# Editing an antibody against a chromosome partitioning protein

The target is a chromosome partitioning protein from Bacteroidota.

Target sequence: MSKIITIAHQKGGVGKSTLALNLSYRFSHDVKIALTDVDPQGTIMNLKGLVEDFDIINFDNVKKLKKSEYDVVFIDSPPYIIETIQPIFEESDFVLVPTKVGVPDIMAISTTIDLIKKAQKKNKNLKAAIVLNMLKPNVKIKEQAIEQLKKYDLPILSSIHDRISYGSSFLNGGVISSNDKQAKDEIEKLSNEILNLL

Starting antibody Fv, numbered sequentially along each chain: VH: QVQLQESGPGLVKPSQTLSLTCTVSAYSISSRYSWNWIRQHPGKGLEWIGYINNTRRIKYNPSLKSRVTISRDTSKNQFSLKLSSVTAADTAVYYCARKPPYLMLDSWGQGTTLTVSS VL: DIQMTQSPSSLSASVGDRVTITCRASQNIQNRLAWYQQKPGKVPKPLIYSASNLQSGVPSRFSGSGSGTDFTLTISSLQPEDVATYFCHQNVLPPYTFGAGTKLELK

Folding the sequences together gives this model.
């Protein structure tokens, strides 16, 4: 049975999928993985066939994905498609919730957290965690965001900073294969934290 | 330095299955590379057949997909090609080769000639 | 499938000549092009990866250029040991196609 890791990000648009891509690159070093986007017109799906390290596949049915040939399937899904995301969470082994540090961003994930907790009632093995994404240098804002996130009662994993390499390397093996040591260390650390919670 | 060596029959009859093995030395086939099969028809160019990589990800040339199987045996440090239902058009020199992701086939075996003849 | 068109199909040149071989892709392949040298009776030898980067151990008289759809292999001063067939190869999309080759001979 394939492990399902769902990335439940807050909004559609340019750049939103770089975390899913970079985690897929890192995991693909060790295991056979696929990446899919719930949105068939999403940015990830435009890369189908262009990535050498893993498969980008059409989203169909999460139960079929669990029976697939892959060790891990990453599902990239925006949380505002509630009717679609609830069945996905119910079949996921892990849900990662990226958020920015702003108060509106942190407040916006509350619906996603509620859906995760609802899905955990039906899926007792479902794990979940929050990650601060696209951080700019500001230690006080980061610390304030972490304090606000404690109310959601989920692990807060190591942060991902806003770096050019996250976007510029995704057709050449992602940051894990780049010259950006800090981005490599961030992805490596985050990947290990996800594995430890699985 | 990595070394690759093909082995298999030199002659196969039409309709039979070709089976070739590539033995890899000095590097593990669990290393982060793709392990490729390429063939070269008499007096013609090179044709990529397919690969298997370190995580068992497999890709085939669509023109051969219905007849080709690539597999690996990590305990023997080998990867293999099976091509079913061969015809005279499958007569070629068959190479195994290693490829770092995104770059080029950086190490080739010596090649083994397959002749399909009744 | 991405077609790789090499020209010329064959050429003759003298020792010391500047030799240019071209390869055209049927669609944009960025810089994901490799060049191989194959001498008679031998296996293909890696020359150039990513359009312009020399493989280790390749003489500096070899160079590659181009991006997108048009690529060039240049030998700045032909040597007798450069008699071979040269192949280009794209590695953007499966099937990873080769050009038909350019046979280089001495006059």
């Amino acid at each position: 049975m394939s492990k399902i890791i769902t990335i439940a990000h807050q909004k559609g648009g340019v750049g939103k999928s770089t975390l899913a891509l970079n985690l897929s690159y890192r995991f693909s070093h060790d295991v056979k993985i696929a990446l899919t986007d719930v949105d068939p017109q999403g940015t990830i799906m435009n890369l189908k066939g262009l990535v050498e390290d893993f498969d980008i596949i059409n989203f169909d049915n999460v139960k079929k994905l669990k029976k697939s040939e892959y060790d891990v399937v990453f599902i990239d899904s925006p949380p505002y498609i509630i009717e679609t995301i609830q069945p996905i969470f119910e079949e996921s082994d892990f849900v990662l919730v990226p958020t920015k540090v702003g108060v509106p961003d942190i407040m916006a994930i509350s619906t996603t957290i509620d859906l995760i907790k609802k899905a955990q009632k039906k899926n007792k093995n479902l794990k979940a965690a929050i990650v601060l994404n696209m951080l700019k240098p500001n230690v006080k804002i980061k610390e304030q965001a972490i304090e606000q996130l404690k109310k959601y009662d989920l692990p807060i994993l190591s942060s991902i900073h806003d770096r050019i390499s996250y976007g510029s390397s995704f057709l050449n093996g992602g940051v894990i294969s780049s010259n950006d040591k800090q981005a490599k260390d961030e992805i490596e650390k985050l990947s290990n934290e996800i594995l430890n919670l699985l | 330095q990595v070394q690759l060596q093909e082995s298999g029959p030199g002659l196969v009859k039409p309709s039979q299955t070709l089976s070739l093995t590539c033995t890899v030395s000095a590097y593990s086939i669990s290393s982060r590379y793709s392990w490729n099969w390429i063939r070269q028809h008499p007096g013609k160019g090179l044709e990529w057949i397919g690969y298997i990589n370190n995580t068992r990800r497999i890709k085939y040339n669509p023109s051969l997909k219905s007849r080709v199987t690539i597999s690996r045996d990590t305990s023997k440090n080998q990867f293999s090609l099976k091509l079913s239902s061969v015809t005279a058009a499958d007569t070629a020199v068959y190479y195994c080769a290693r490829k770092p992701p995104y770059l080029m086939l950086d190490s080739w075996g010596q090649g083994t000639t397959l002749t399909v003849s009744s | 499938d991405i077609q790789m068109t090499q020209s010329p199909s064959s050429l003759s040149a003298s020792v010391g000549d500047r030799v240019t071989i071209t390869c055209r892709a049927s669609q944009n392949i960025q810089n994901r092009l490799a060049w191989y040298q194959q001498k008679p009776g031998k296996v293909p030898k890696p020359l150039i990866y990513s359009a312009s980067n020399l493989q280790s151990g390749v003489p500096s008289r070899f160079s590659g250029s181009g991006s997108g759809t048009d690529f060039t292999l240049t030998i700045s001063s032909l040597q007798p040991e450069d008699v071979a067939t040269y192949f280009c190869h794209q590695n953007v999309l499966p099937p990873y196609t080769f050009g038909a080759g350019t046979k280089l001979e001495l006059k």

Every structure and binding outcome here is predicted by computation, not measured.

## Light R32Y

Light Arg32, in CDR-L1, forms a salt bridge with target Glu52. What does R32Y do to the interaction?

It is predicted to loosen it greatly, so the starting antibody remains the working design. The variant has no reliable pose. A rigid, neutral ring may be a poor substitute for a flexible, positive side chain here.

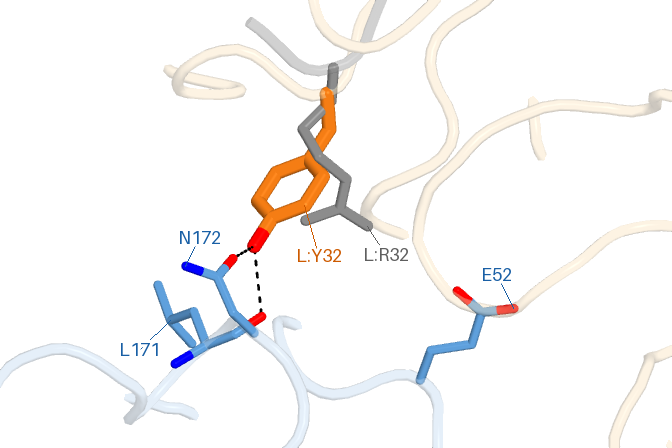
Light R32Y near target Glu52, Leu171 and Asn172, with the old side chain gray, the new one orange and the target's residues blue. Dashes in these pictures mark polar contacts in a single prediction; the description keeps to bonds found in a majority of the models.

## Light V92F

Light Val92, in CDR-L3, only grazes target Leu50. Would V92F hurt binding?

No, it should help, and it joins the working design. Phe92 rests against target Leu50, probably burying hydrophobic surface that valine could hardly reach. The gain comes even though light Arg32 loses its salt bridge.

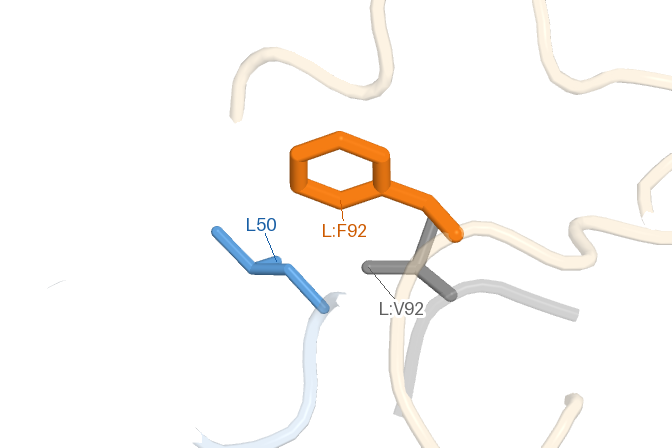
Light V92F beside target Leu50.

## Heavy Y102H

Heavy Tyr102, in CDR-H3, hydrogen-bonds to target Glu52 and Asp53 and lies against both, as well as Asn172 and Gly173. Is binding lost with Y102H?

Yes, predicted binding declines, and tyrosine stays. Histidine still bonds to both acidic residues but packs only against target Asn172. The smaller ring seems to fill the site less well.

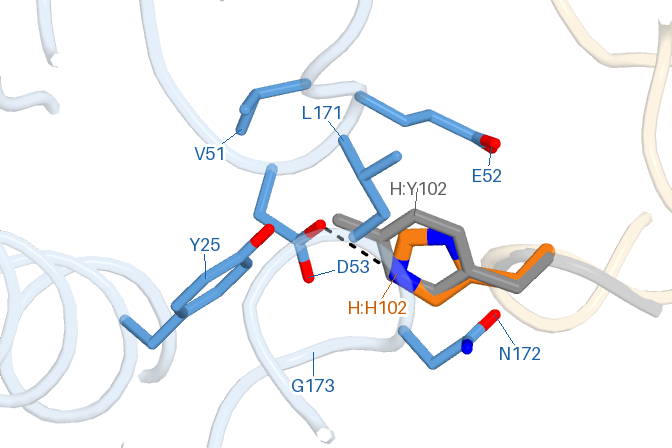
Heavy Y102H among target Glu52, Asp53, Asn172 and Gly173.

## Light Q30F

Light Gln30, in CDR-L1, brushes target Leu171. Does Q30F make the binder less effective?

Yes, it is predicted to be less effective, and the edit is dropped. Phenylalanine gets no real hold on that leucine either, while light Arg32 regains its salt bridge. The contacts do not explain the decline.

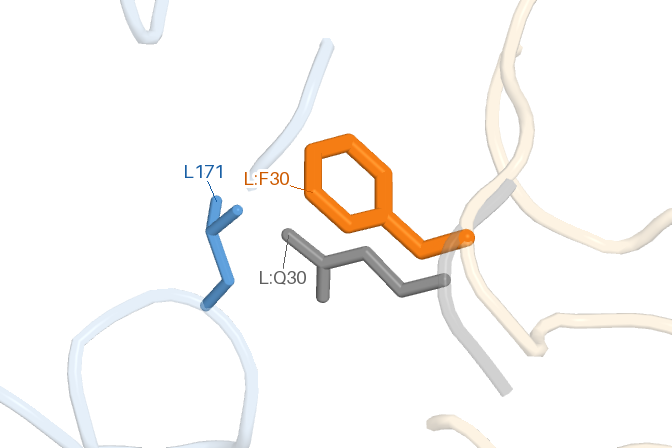
Light Q30F near target Leu171.

## Light R32K and light P94L

Light Arg32 now hydrogen-bonds to target Asn172 and the backbone of Leu171. Light Pro94, in CDR-L3, skims target Gly49. Is there a penalty from R32K with P94L?

None; the prediction is a bonus, and both edits are kept. Lys32 preserves the hydrogen bonds, Leu94 still only skims the glycine, and heavy Tyr102 gains packing against target Leu171. The loops may settle better, but neither edit can be credited alone.

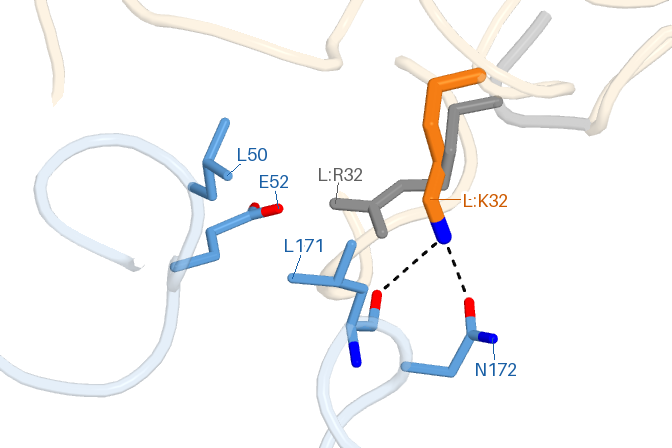
Light R32K near target Leu50, Glu52, Leu171 and Asn172.

## Heavy R57K and heavy Y102F

Heavy Arg57, in CDR-H2, hydrogen-bonds to the backbone of target Glu52 and Phe54 and forms a salt bridge with Asp55. Heavy Tyr102 spans target Glu52, Asp53 and Leu171 to Gly173. Is R57K with Y102F a favourable change?

No, it is predicted to be strongly unfavourable, and neither edit is kept. No dependable pose emerges. Both edits remove hydrogen-bonding groups, but this variant cannot separate their effects.

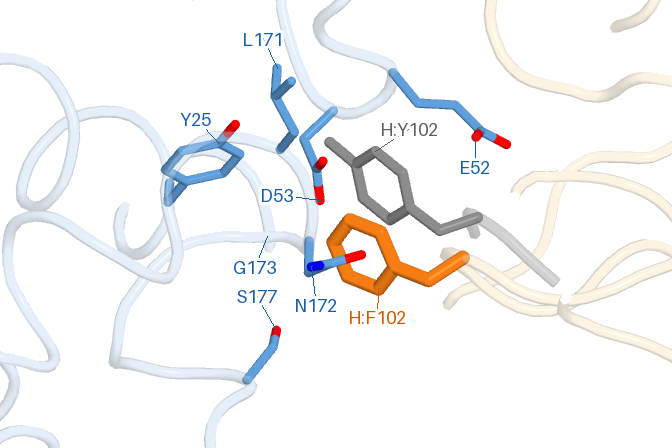
Heavy Y102F near target Glu52, Asp53 and Asn172, with the variant laid onto the earlier design's pose.

## Light L93F

Light Leu93, in CDR-L3, rests on target Gly49. What does L93F do to the interaction?

Nothing notable; the modelled interaction holds, and leucine stays. Phe93 lies against target Leu50 instead, and light Phe92 reaches target Leu171. The new packing may simply offset the old.

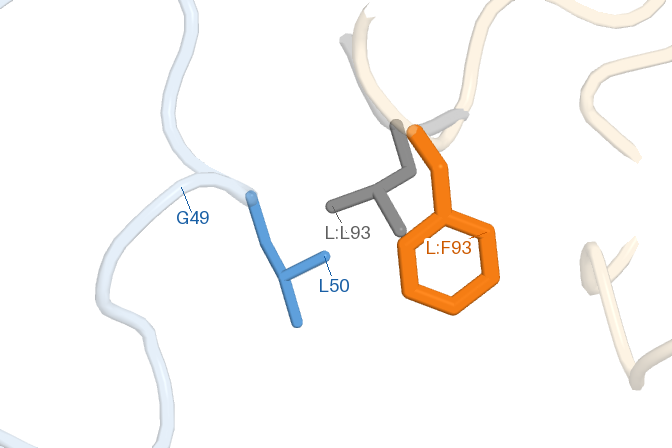
Light L93F beside target Gly49 and Leu50.

## Heavy R32H and heavy T55D

Heavy Arg32, in CDR-H1, hydrogen-bonds to target His29 and forms a salt bridge with Asp53. Heavy Thr55, in CDR-H2, sits against target Val31 and Lys32. Would R32H with T55D hurt binding?

Yes, it is predicted to hurt badly, and both edits are discarded. His32 touches both former partners but offers target Asp53 only a hydrogen bond. Asp55 makes little contact, and heavy Asn54 loses its bond to target His29. Removing positive charge and adding negative charge probably suits this acidic patch poorly.

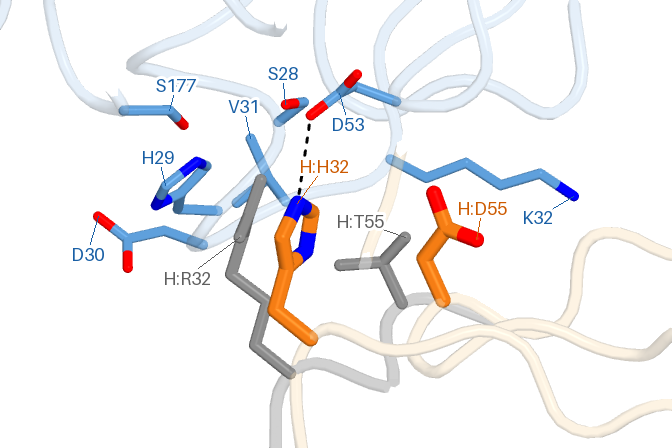
Heavy R32H and T55D near target His29, Val31, Lys32 and Asp53.

## Heavy N54T and heavy R57K

Heavy Asn54, in CDR-H2, hydrogen-bonds to the backbone of target His29, while heavy Arg57 holds target Glu52 to Asp55. Is binding lost with N54T and R57K?

Yes, predicted binding falls sharply, so the working design is unchanged. Lys57 keeps the salt bridge and backbone bonds, but Thr54 finds no stable partner. The lost link to target His29 is a plausible cause, though lysine may contribute.

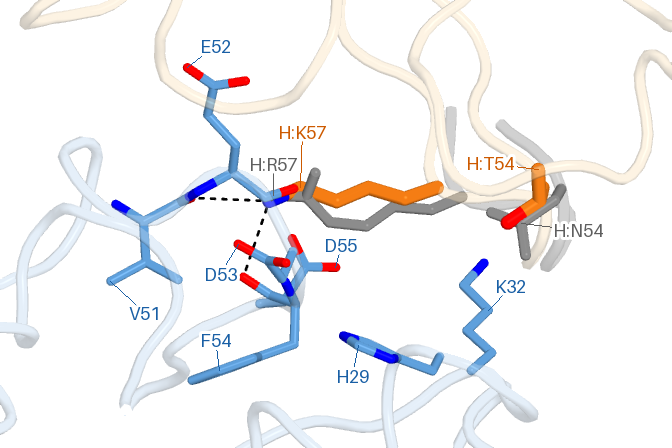
Heavy N54T and R57K near target His29, Glu52, Phe54 and Asp55.

## Heavy Y102L

Heavy Tyr102 lies between the target's Glu52 and Asn172 loops, hydrogen-bonding to the former. Does Y102L make the binder less effective?

Yes, far less effective in the prediction, and it is set aside. The pose becomes uncertain. Leucine has neither a flat ring nor a hydroxyl, and this site probably uses both.

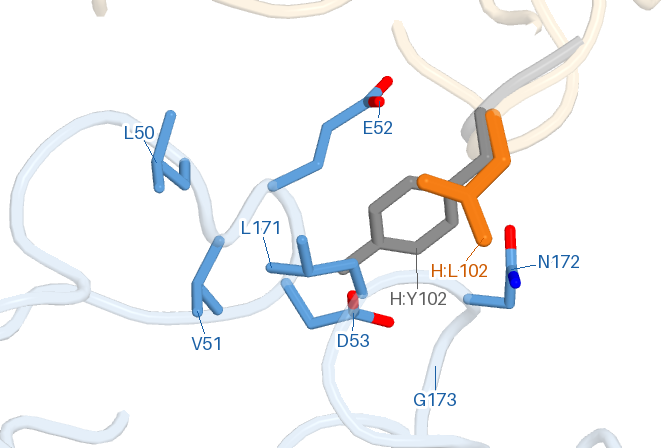
Heavy Y102L near target Glu52, Asp53 and Asn172, with the variant laid onto the earlier design's pose.

## Heavy P101V and heavy Y102K

Heavy Pro101 makes glancing contact with target Glu52, while neighbouring heavy Tyr102 bridges the two target loops. Is there a penalty from P101V with Y102K?

Yes, a large predicted penalty, and neither edit is retained. Val101 packs against target Glu52, and Lys102 bonds to the backbone of target Leu50. However, the ring's packing disappears, as does the bond from light Lys32 to target Leu171. Losing hold of that loop may outweigh the gains.

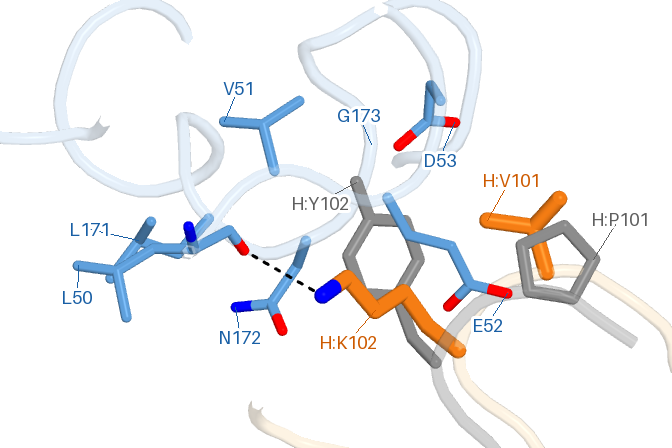
Heavy P101V and Y102K near target Leu50, Glu52 and Leu171.

## Heavy P101R and heavy Y102Q

Again, heavy Pro101 grazes target Glu52 and heavy Tyr102 touches both loops. Is P101R with Y102Q favourable?

No, it is computed to be unfavourable, and the pair is dropped. Arg101 forms a salt bridge with target Asp53, but heavy Arg32 loses its own. Gln102 stays by target Leu50 and Glu52, and heavy Asn54 and light Lys32 lose bonds to the target backbone. The new charge seems to replace an existing interaction while others slip away.

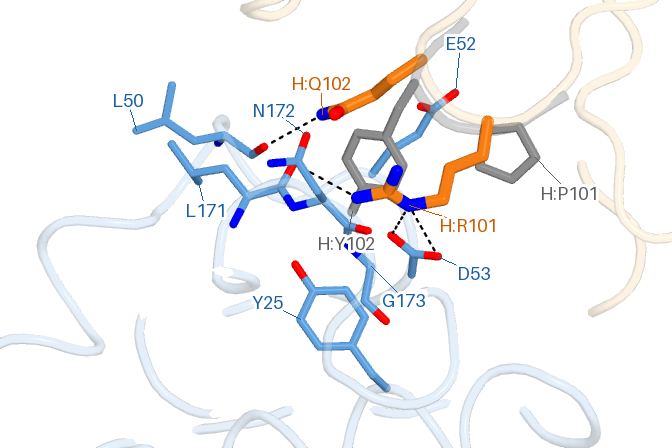
Heavy P101R and Y102Q near target Leu50, Glu52 and Asp53.

## Heavy Y102F

Heavy Tyr102 combines broad ring packing with hydrogen bonds to target Glu52 and Asp53. What does Y102F alone do to the interaction?

It loosens the predicted interaction greatly, and tyrosine remains. No trustworthy pose is found. Only the hydroxyl is removed, which suggests that its bonds help position the ring. This edit would also suffice to explain the earlier result when it was paired with heavy R57K.

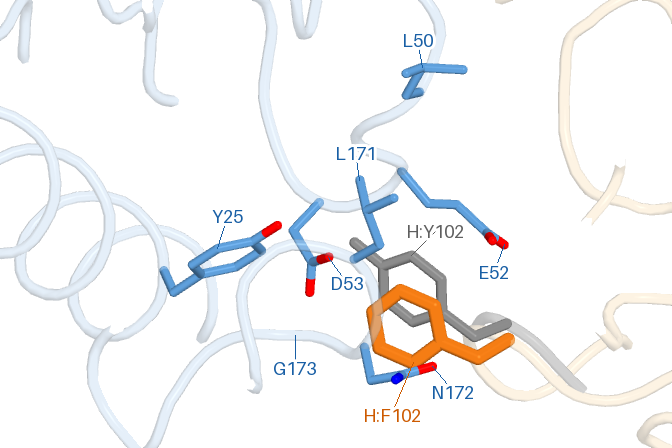
Heavy Y102F near target Glu52, Asp53 and Asn172, with the variant laid onto the earlier design's pose.

## Light Y96W

Light Tyr96, in CDR-L3, hydrogen-bonds to target Glu52. Would Y96W hurt binding?

No, it is expected to help, and it enters the working design. Trp96 packs against that glutamate instead, and light Leu94 gains a backbone-to-backbone hydrogen bond with target Gly49. The broader ring may seat the loop more snugly, while heavy Lys99 supplies a countercharge for the glutamate.

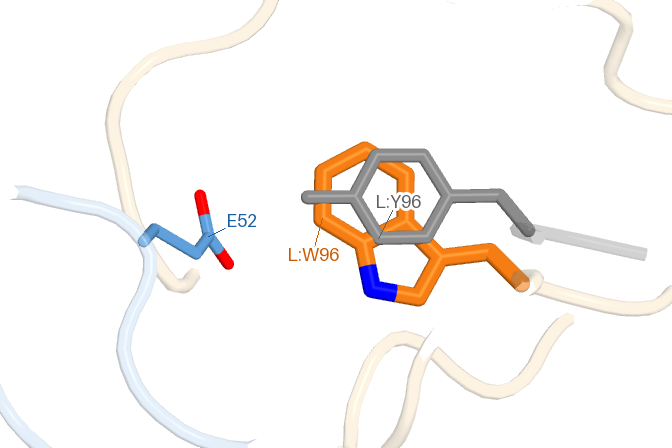
Light Y96W beside target Glu52.

## Heavy T55W and heavy K59R

Heavy Thr55 contacts target Val31 and Lys32, and heavy Lys59, also in CDR-H2, forms a salt bridge with target Asp55. Is binding lost with T55W and K59R?

Yes, modelled binding declines, and neither edit is kept. Trp55 adds packing against target Asp30 and a bond to the backbone of target Ser28, while Arg59 keeps the salt bridge. These contacts give no clear reason for the loss.

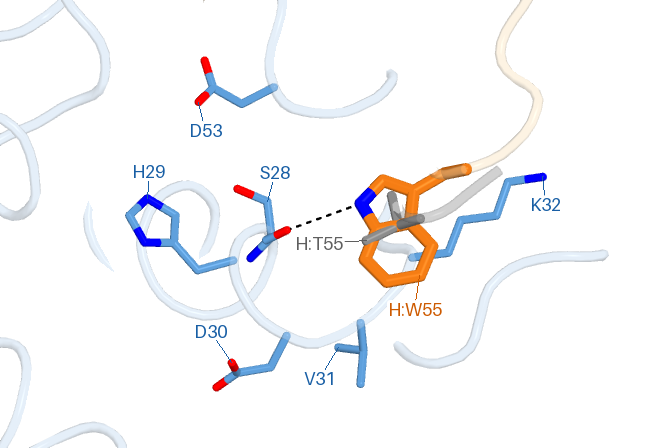
Heavy T55W near target Ser28, Asp30, Val31 and Lys32.

## Heavy N54H and heavy R57I

Heavy Asn54 now only brushes target His29. Heavy Arg57 bonds to the backbone of target Val51, Glu52 and Phe54 and pairs with Asp55. Does N54H with R57I make the binder less effective?

No, it is predicted to be more effective, and both edits are carried forward. His54 bonds to the backbone of target Ser28 and His29. Ile57 gives up arginine's polar bonds but packs against target Lys32, Phe54 and Asp55, and heavy Tyr51 gains a bond to the backbone of target Glu52. Together these appear to more than repay the loss, although neither edit is tested alone.

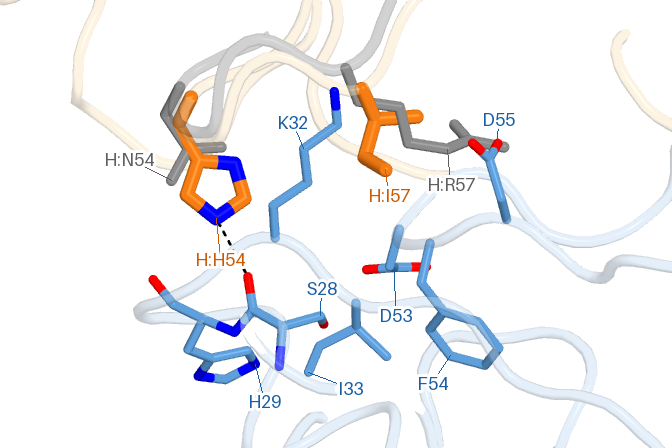
Heavy N54H and R57I near target Ser28, His29, Lys32, Phe54 and Asp55.

## Heavy Y102F with heavy His54, heavy Ile57 and light Trp96

In this working design, heavy Tyr102 still bonds to target Glu52 and Asp53 and packs against both loops. Is there a penalty from Y102F here?

Yes, a predicted penalty, so tyrosine is kept. This time a pose persists: Phe102 retains most of the packing and reaches target Tyr25, but lacks the hydroxyl's bonds. The edited surroundings may cushion that loss without making up for it.

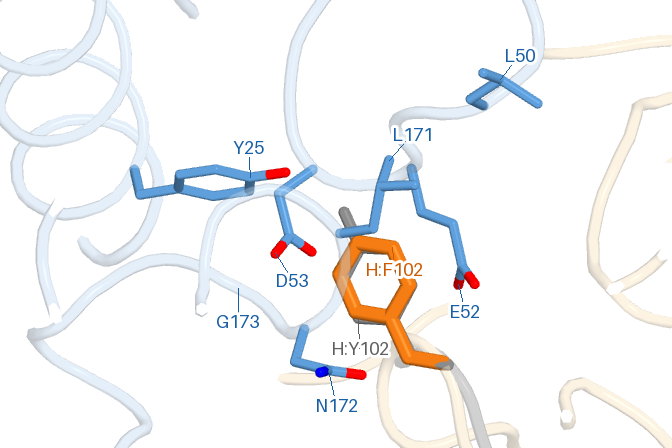
Heavy Y102F among target Tyr25, Glu52, Asp53, Leu171, Asn172 and Gly173.

## What the predictions favor

The best design carries heavy N54H and R57I with light R32K, V92F, P94L and Y96W. It is predicted to bind far better than the starting antibody, with a confidently modelled interface.

Its sequence: VH: QVQLQESGPGLVKPSQTLSLTCTVSAYSISSRYSWNWIRQHPGKGLEWIGYINHTRIIKYNPSLKSRVTISRDTSKNQFSLKLSSVTAADTAVYYCARKPPYLMLDSWGQGTTLTVSS VL: DIQMTQSPSSLSASVGDRVTITCRASQNIQNKLAWYQQKPGKVPKPLIYSASNLQSGVPSRFSGSGSGTDFTLTISSLQPEDVATYFCHQNFLLPWTFGAGTKLELK

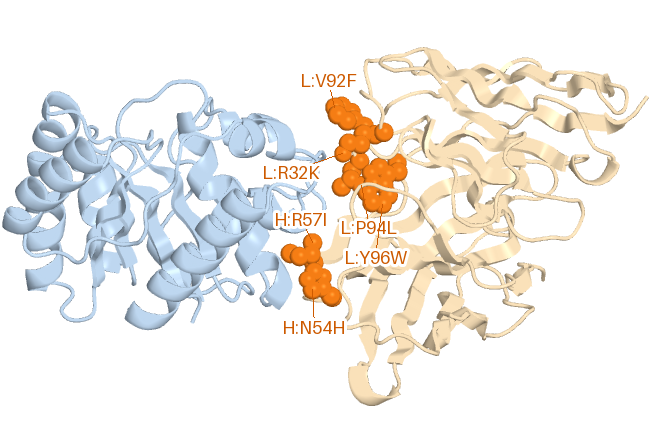
The whole final complex, with the target pale blue, the binder pale orange and the side chains that differ from the start as orange spheres.

The predictions favor tyrosine at heavy 102, packing between the target's Glu52 and Asn172 loops and hydrogen-bonding to target Glu52 and Asp53. Every variant replacing it fares worse. Around it, the favored design uses heavy Lys99 and Lys59 to pair with target Glu52 and Asp55. Hydrogen-bond donors secure the edges: heavy Arg32 and His54 at target His29, and light Lys32 at target Leu171 and Asn172.

Aromatic rings are favored at light 92, against target Leu50, and at light 96, against target Glu52. Light 93 accepts leucine or phenylalanine. Heavy 57 can be hydrophobic, at least alongside heavy His54, so not every salt bridge needs preserving.

The predictions discourage tyrosine at light 32, phenylalanine at light 30, and making the binder more negative near target Asp53. Lysine at heavy 57, threonine at heavy 54 and tryptophan at heavy 55 also warrant caution, though each is seen only alongside another edit.